Fitting an antibody to anti-sigma-K factor RskA

Glycine and proline offer little side chain to grip, and acidic groups are costly to take out of water unless they find a partner. Anti-sigma-K factor RskA from Nocardiopsis flavescens is rich in all three, and the problem is to fit an antibody Fv to such a surface. Every structure here is predicted, and every verdict on binding is computed from those structures rather than measured.

The target, possibly one domain of the protein: MVSGALVSVNGRLAAQEARTAEVEELLAAADTNMVSAPLGDGRAAVFASYDRDAAVLVVEGLPAAPAGMVYRMWWVDGGGPRPAGVLEPSGGDRHAGVADAMGAPDQLWVSLEPEGDVSGPGGGELSIDL

The starting heavy and light variable domains: VH: QVQLQESGPGLVAPSQSLSITCTVSGFSLSNFNVNWVRQPPGKGLEWLGMILLKGGTSYNSALKSRLSISKDNSKSQVFLKMNSLHTDDTARYYCAREYLYILNYWGQGTTLTVSS VL: DIVLTQSPASLSASVGETVTITCRASGNEVYYLAWYQQKQGKSPQLLVYYVDTLADGVPSRFSGSGSGTQYSLKINSLQPDDFGSYYCQHGYNYVVTFGGGTKLEIK

Predicted complex (target, then binder):
């Protein structure tokens, strides 16, 4: 019987490998456009493709999330925030993630949320104009 | 360089209203929240409320009925209004930039005295 | 809402001593615990955030720790500049709460 901890580790490894492929495909898309902006005390780069309906967010200068928390991304338009995925640590104060189901948003928000909670930003949102 | 500066009336009579302005520089009010905190003489810090990126507000539940926070992003200003002042509202009033519940930049504060 | 209870309310100590200030939370969902120093006549300054992360420029003789409902700020080898008031702070779900404060005085 595989323990819950072992299943969780294997699942995360497979997700990381698939996520790497998504990033490479998105960055290689012909219509990918880059927006660079401040994010809190750091900075962010958004590589967005309308054809793929997705973006890659790369952030530098964002402190590591506390245990049990994740940095969650949200697409923001006239209908309010909707979940766009999570950021993963990529060394030091750097984070990266793929934001899916983009549509035509006005902003991308980042907030610190309990792991697994997608009910909405809990406060402390940081924003990037798109 | 991030700066916040409060300005207010200094002295106000009981039952009147308070309006304090927080003028910010070095950051955009569309990217950070701002919190209001007061400190009565010789006492601790008391959180009053916050204003979010899109203008939503949250208030200290004990003071909510008397408080209003607003902002003007184009002027880089945040406003605190408090109605029905009591002498117990005598305090130093601060605005602070909030970054994921971290209040890492504070104004110097402005003192309000409520006295007849 | 989480209530923060600091102890002691006041503390006298000498330069060179080590002191510990505590902050007890009324509930277990304390993710965003910070500590602030306030010197007489000055605005509060951030010392520690996320329980144990030192803010930029804060000397390493300051340290934060804790989990669940119990949190501490430790100051090793007190310097003259360390005397003043200390506040813990929690934030979650659009609410911010401060502890009652601890006044650290020269003995």
């Amino acid at each position: 019987m595989v323990s819950g901890a072992l299943v969780s580790v294997n699942g995360r490894l497979a997700a990381q490998e698939a996520r790497t492929a998504e990033v490479e495909e998105l960055l290689a898309a012909a219509d990918t456009n880059m927006v660079s902006a401040p994010l809190g005390d750091g900075r962010a780069a958004v590589f967005a493709s309308y054809d793929r309906d997705a973006a890659v967010l790369v952030v530098e200068g964002l402190p590591a999330a506390p245990a049990g928390m994740v940095y969650r991304m949200w697409w923001v338009d006239g209908g309010g925030p909707r979940p766009a995925g999570v950021l993963e640590p990529s060394g030091g104060d750097r984070h990266a993630g793929v934001a899916d189901a983009m549509g035509a948003p006005d902003q991308l928000w980042v907030s610190l949320e309990p792991e697994g909670d997608v009910s909405g930003p809990g406060g402390g949102e940081l924003s990037i104009d798109l | 360089q991030v700066q916040l500066q409060e300005s207010g009336p200094g002295l106000v009579a009981p039952s009147q209203s308070l309006s304090i302005t927080c003028t910010v520089s070095g950051f955009s009010l569309s990217n950070f929240n701002v919190n209001w905190v007061r400190q009565p003489p010789g006492k601790g810090l008391e959180w009053l409320g916050m204003i979010l990126l899109k203008g939503g507000t949250s208030y200290n539940s004990a003071l909510k009925s008397r408080l209003s926070i607003s902002k003007d992003n184009s002027k880089s200003q945040v406003f605190l209004k408090m109605n029905s002042l009591h002498t117990d509202d005598t305090a130093r009033y601060y605005c602070a930039r909030e970054y994921l519940y971290i209040l890492n930049y504070w104004g110097q504060g402005t003192t309000l005295t409520v006295s007849s | 809402d989480i209530v923060l209870t600091q102890s002691p309310a006041s503390l006298s100590a000498s330069v060179g001593e080590t002191v510990t200030i505590t902050c007890r939370a009324s509930g277990n969902e304390v993710y965003y615990l910070a500590w602030y120093q306030q010197k007489q006549g000055k605005s509060p300054q951030l010392l520690v955030y996320y329980v144990d992360t030192l803010a930029d420029g804060v000397p390493s003789r300051f340290s934060g720790s804790g989990s669940g409902t119990q949190y501490s700020l430790k100051i090793n080898s007190l310097q003259p500049d360390d005397f003043g008031s200390y506040y813990c702070q929690h934030g979650y779900n659009y609410v911010v709460t401060f502890g009652g404060g601890t006044k650290l005085e020269i003995k």

Numbering is sequential along each chain. Residues marked heavy or light belong to the antibody. Each step is compared with the reference, the best design so far. At first this is the starting Fv, which cannot be placed reliably on the target.

Would you expect heavy S30R with heavy Y99Q to help the Fv engage the target? No, the pair should hinder engagement. CDR-H1 gains a positive charge and CDR-H3 loses a ring, but the placement stays uncertain, so no contact can explain the result.

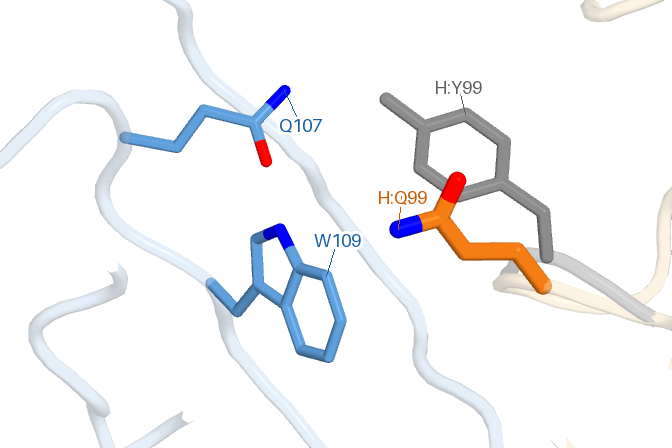
Heavy Y99Q near target Gln107 and Trp109, with the old binder laid onto the new pose, the old side chain gray, the new one orange and target residues blue. These views use one predicted model apiece and draw its polar contacts as dashes; the discussion ignores those that don't recur across predictions.

Does heavy L100K with light Y32T strengthen binding? No, predicted binding gets weaker. Greasy side chains in CDR-H3 and CDR-L1 become polar, and again no trustworthy complex emerges.

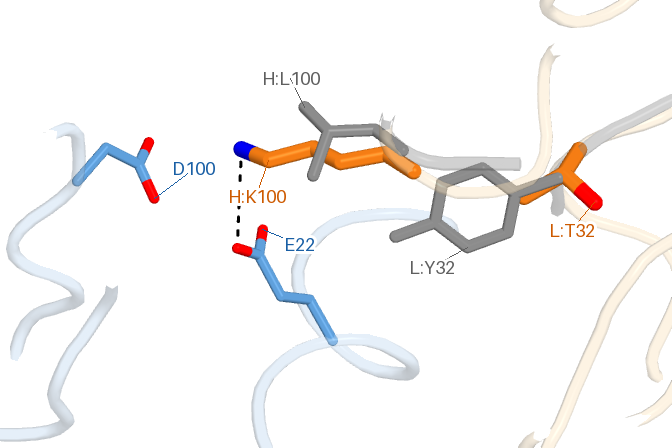
Heavy L100K and light Y32T with target Glu22 and Asp100, the old binder laid onto the new pose.

Is binding worse or better with heavy F32Y and light Y94D? Worse, by prediction. CDR-H1 gains a hydroxyl and CDR-L3 swaps a ring for an acid. That charge might suit an acidic target poorly, but the docking is too doubtful to tell.

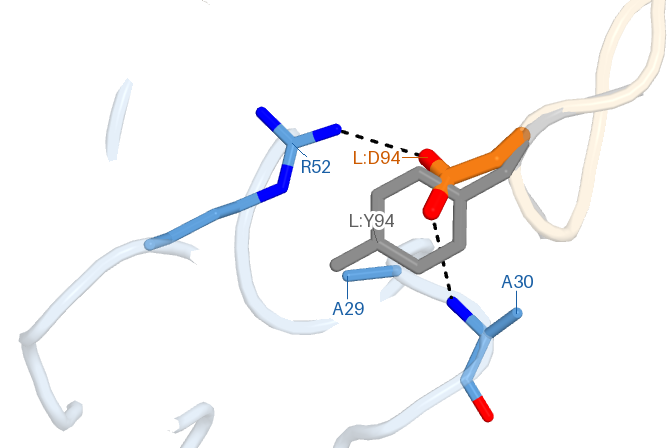
Light Y94D with target Ala29, Ala30 and Arg52, the old binder laid onto the new pose.

Should heavy L53Y with heavy R97F help engagement? No, it is expected to hinder it. Adding rings to CDR-H2 and CDR-H3, at the cost of a positive charge, leaves the Fv unsettled.

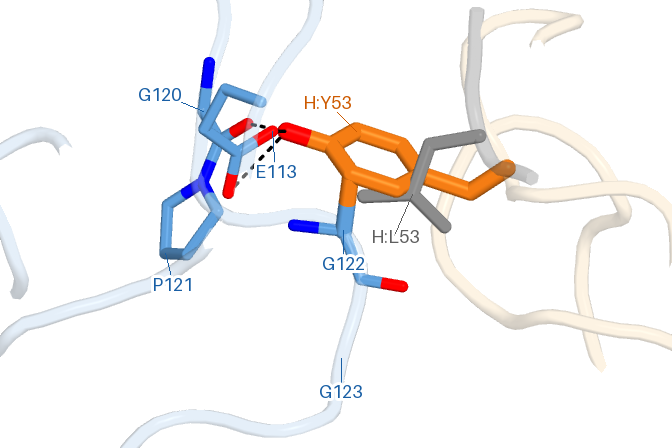
Heavy L53Y with target Glu113 and Gly120 to Gly123, the old binder laid onto the new pose.

Does heavy N104Y with light Y94N strengthen binding? No, modelled binding weakens. CDR-H3 gains a tyrosine as CDR-L3 loses one, with no dependable contacts to interpret.

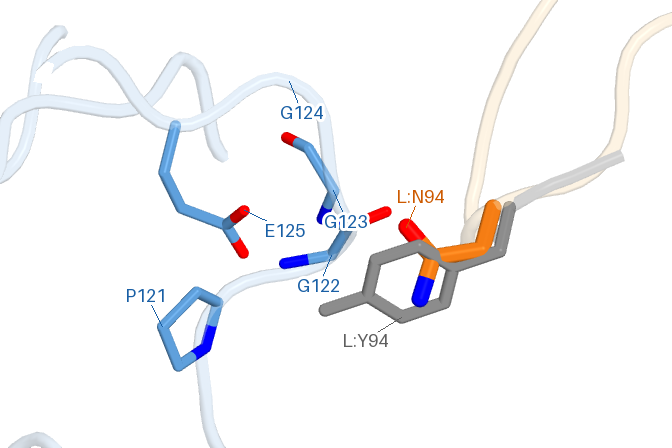
Light Y94N beside target Pro121 to Glu125.

Is binding worse or better with heavy L100G and light Y32D? The prediction is worse. Both substitutions remove nonpolar surface, and the position of the Fv remains in doubt. The starting design is still the reference.

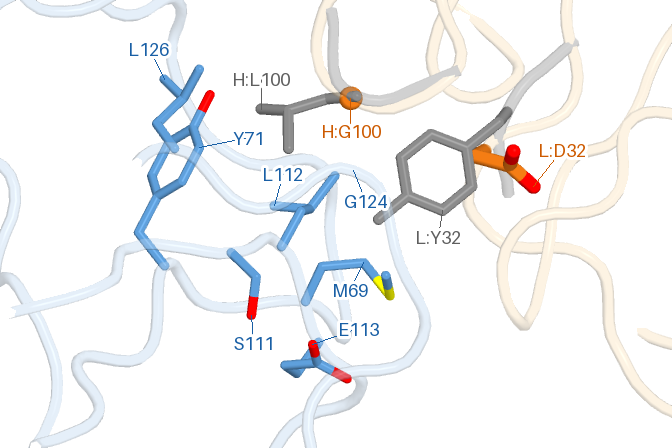
Heavy L100G and light Y32D with target Met69, Tyr71, Leu112, Glu113 and Leu126.

Would you expect light Y31H with light G91Q to help? Yes, it should help greatly, and the Fv now takes a definite position. Light His31 in CDR-L1 rests against target Met69 and Pro114, while light Gln91 in CDR-L3 grazes the target loop from Gly122 to Gly124. The smaller ring may fit the methionine and proline better, and replacing glycine may steady CDR-L3, but the credit cannot be divided. Both substitutions enter the reference.

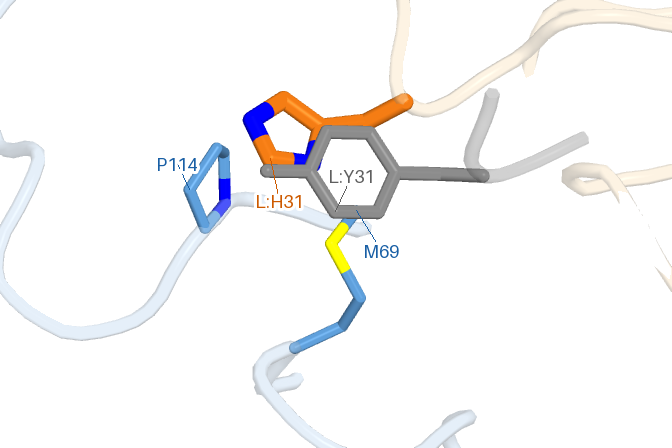
Light Y31H with target Met69 and Pro114.

Does light Q91G with light Y94N strengthen binding? No, predicted binding gets far weaker. Light Tyr94 lies along target Gly122 and Gly123 and hydrogen bonds to the backbone of Pro121 and Gly122; asparagine only brushes Gly123. The restored light Gly91 has no lasting contact. Hydrogen bonds from heavy Glu98 to target Gly124 and from heavy Tyr101 to target Glu113 also disappear. Glycines leave their backbone open to a flat ring, so the pair probably loosens the hold on this whole loop.

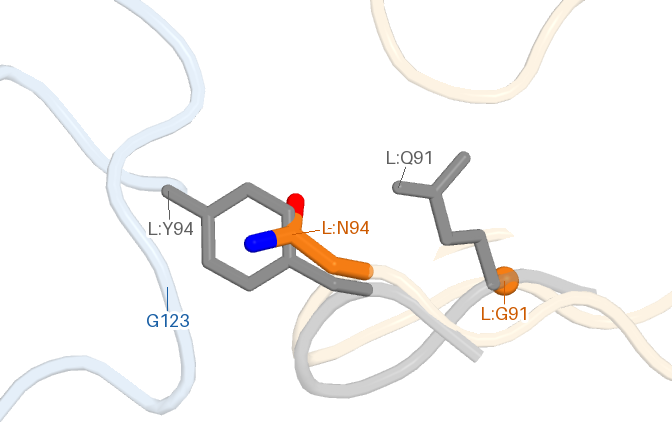
Light Y94N and light Q91G with target Gly123, the old binder laid onto the new pose.

Is binding worse or better with heavy K54R? Better, as computed. In CDR-H2, lysine just reaches target Gln107, whereas arginine lies against Trp109, Glu125 and Ser127 and forms a salt bridge with Glu125. Its broad, flat guanidinium suits both an aromatic ring and a carboxylate, which seems to outweigh losing the hydrogen bond from heavy Glu98 to target Gly124. Heavy Arg54 joins the reference.

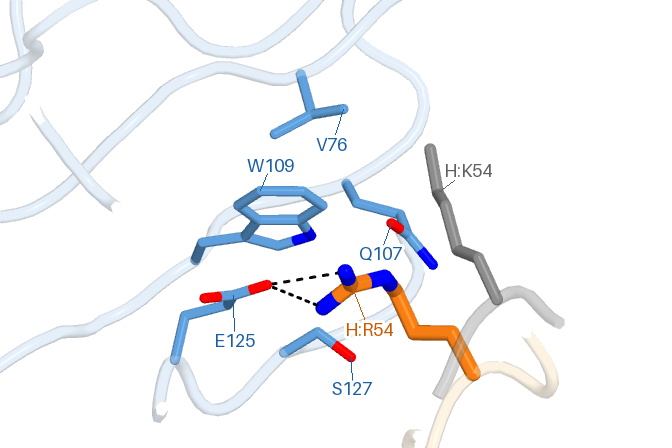
Heavy K54R with target Gln107, Trp109, Glu125 and Ser127.

Should heavy R97G with heavy Y99F help engagement? No, it is expected to hinder it severely. In CDR-H3, phenylalanine keeps the tyrosine's contacts with target Gly40 and Leu126, but glycine gives up the salt bridge from heavy Arg97 to target Asp41. Heavy Phe32 also leaves target Gly40 and Asp41, and heavy Arg54 loses its bridge. New contacts from heavy Asn31 and Leu53 do not compensate. The missing charge is the likelier cause, though it is not tested alone.

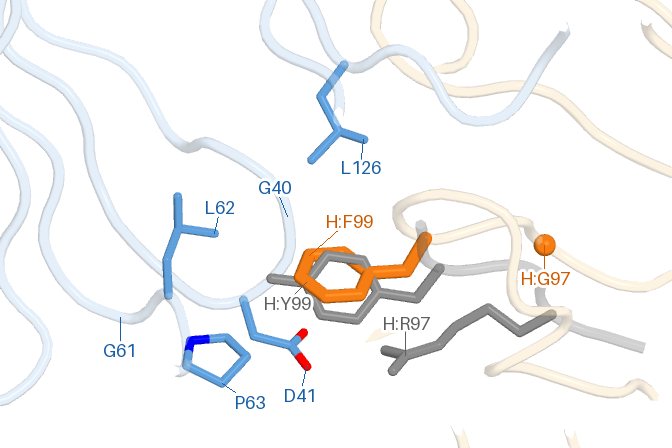
Heavy Y99F and heavy R97G with target Gly40, Asp41 and Leu126.

Does heavy N31G strengthen binding? No, modelled binding is weaker. This CDR-H1 asparagine skims target Pro38, Gly40 and Leu126, and glycine keeps only a faint touch on Leu126. Although heavy Glu98 regains its bond to target Gly124, even loose cover at this edge appears useful; glycine may also make the loop floppier.

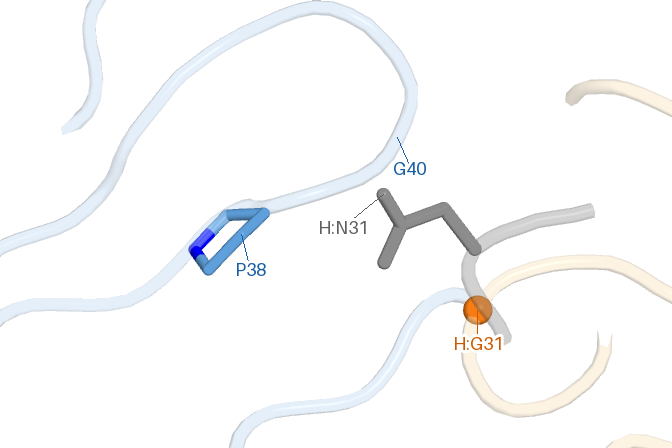
Heavy N31G with target Pro38 and Gly40.

Is binding worse or better with light Y50F? It is predicted to be worse. Either ring in CDR-L2 sits against target Pro66 and Leu112, so local contacts do not explain the result. Elsewhere, light Tyr49 gains target Pro63, but light His31 loses Pro114, heavy Phe32 loses Asp41 and heavy Arg54 loses its bridge to Glu125. Removing the hydroxyl may subtly shift the whole Fv.

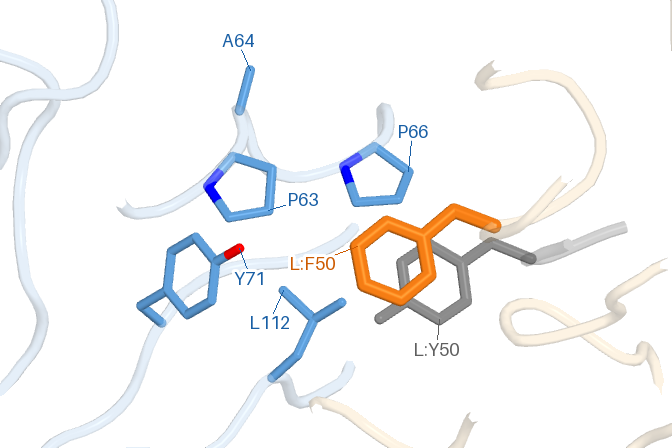
Light Y50F with target Pro63, Pro66 and Leu112.

Would you expect heavy R97Y with heavy Y99I to help? No, it should hinder engagement. Isoleucine still meets target Gly40 and Leu126, but heavy Tyr97 merely grazes Gly40 and cannot pair charges with Asp41. Heavy Leu100 slips off target Tyr71, heavy Phe32 loses Asp41 and the heavy Arg54 bridge breaks, despite new CDR-H1 hydrogen bonds to target Gln107 and Ser127. Bulk seems a poor replacement for charge at heavy 97.

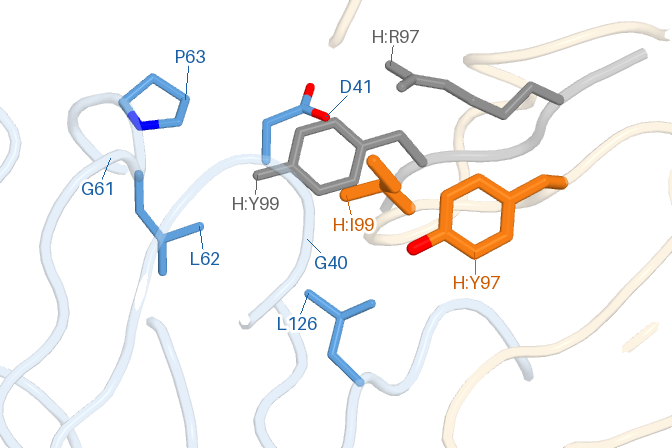
Heavy Y99I and heavy R97Y with target Gly40, Asp41 and Leu126.

Does heavy N31Q with heavy Y101R strengthen binding? Yes, predicted binding is stronger. The longer heavy Gln31 settles against target Pro38. In CDR-H3, heavy Tyr101 touches target Leu112, Gly123 and Gly124 and hydrogen bonds to Glu113 and the Gly123 backbone. Arginine instead forms a salt bridge with Glu113 and lies along Gly122 and Gly123, bonding to the backbone of both. A cationic donor plausibly suits an acid beside exposed carbonyls, though glutamine may contribute too. Both pass into the reference.

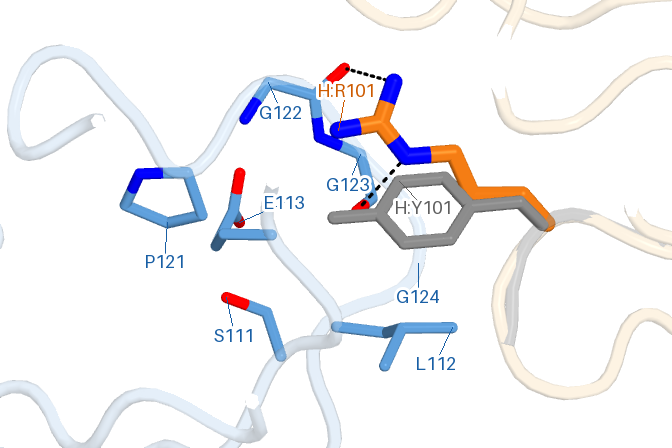
Heavy Y101R with target Leu112, Glu113 and Pro121 to Gly124.

Is binding worse or better with heavy F32N and heavy R101H? Worse, in the prediction. Asparagine abandons the ring's contacts with target Gly40 and Asp41. Histidine, shorter and mostly neutral, bonds to the target Gly123 backbone and touches Gly124, but loses the Glu113 bridge and the hold on Gly122. Either loss could account for the decline.

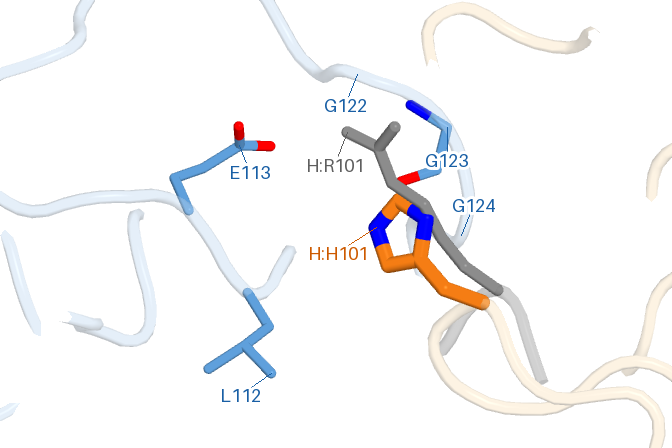
Heavy R101H with target Glu113 and Gly122 to Gly124.

Should light N93R help engagement? No, predicted engagement seems unaffected. Both residues bond from their own backbone in CDR-L3 to the backbone of target Gly122, which presumably makes the side chain secondary. The reference keeps asparagine.

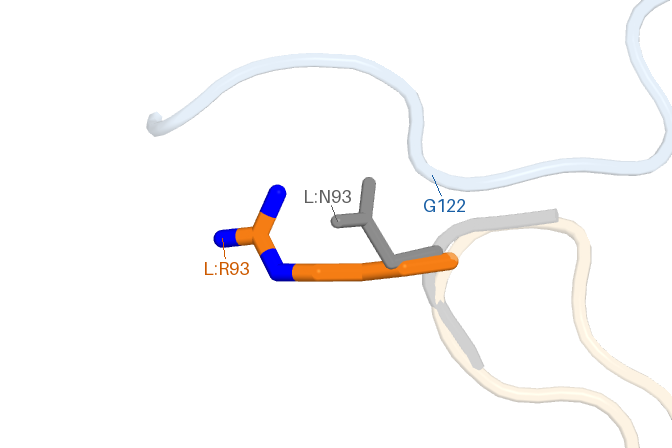
Light N93R with target Gly122.

Does heavy F32Y strengthen binding? No, computed binding stays about the same. Tyrosine keeps the contact with target Gly40 and adds hydrogen bonds to its backbone and to Asp41. Heavy Tyr99 also gains a bond to the target Asp41 backbone, and heavy Arg54 reaches Gln107. The new bonds may only repay the cost of displacing water. Phenylalanine stays.

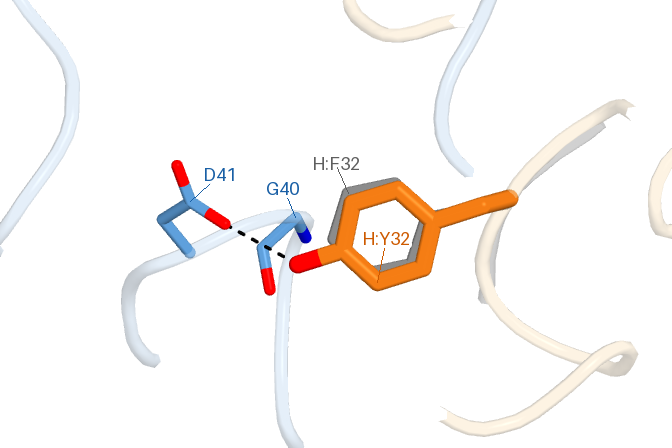
Heavy F32Y with target Gly40 and Asp41.

The best design carries light Y31H and G91Q with heavy N31Q, K54R and Y101R. It has a confidently modelled interface and is predicted to bind far better than the start.

Its sequence: VH: QVQLQESGPGLVAPSQSLSITCTVSGFSLSQFNVNWVRQPPGKGLEWLGMILLRGGTSYNSALKSRLSISKDNSKSQVFLKMNSLHTDDTARYYCAREYLRILNYWGQGTTLTVSS VL: DIVLTQSPASLSASVGETVTITCRASGNEVHYLAWYQQKQGKSPQLLVYYVDTLADGVPSRFSGSGSGTQYSLKINSLQPDDFGSYYCQHQYNYVVTFGGGTKLEIK

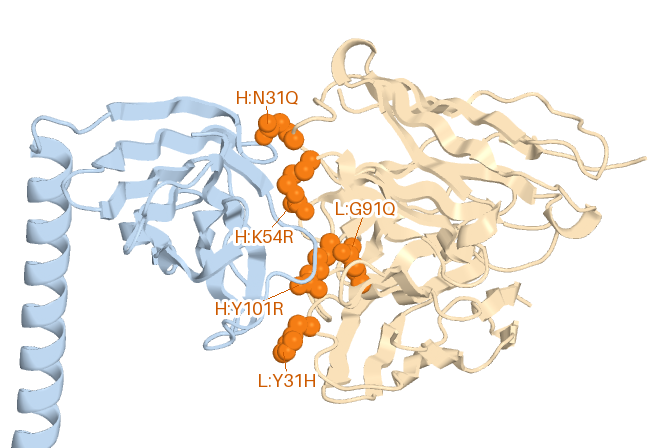
The whole final complex, with the target pale blue, the binder pale orange and side chains that differ from the start as orange spheres.

On this target, the predictions favor arginine where it has a specific partner: heavy Arg97 at target Asp41, heavy Arg101 at Glu113 and the neighboring glycine backbone, and heavy Arg54 against Trp109. The last no longer bridges to Glu125 in the final model, where that target acid accepts a hydrogen bond from light Tyr94.

They also favor rings and nonpolar side chains around these charges. Light His31, Tyr32 and Tyr50 cover the target patch of Pro66, Met69, Leu112 and Pro114. Heavy Tyr99 and Leu100 cover target Gly40, Tyr71 and Leu126, while heavy 32 takes either phenylalanine or tyrosine beside Gly40 and Asp41. Glutamine at heavy 31 reaches target Pro38. The target's glycine loop is best met by light Tyr94 and backbone hydrogen bonds, with Gln91 retained and some freedom at light 93.

The predictions argue against glycine at heavy 31 and losing the hydroxyl at light 50. With less certainty, since these substitutions come in pairs, they discourage removing the charge at heavy 97 or 101, shrinking the rings at heavy 32 or light 94, and returning light 91 to glycine.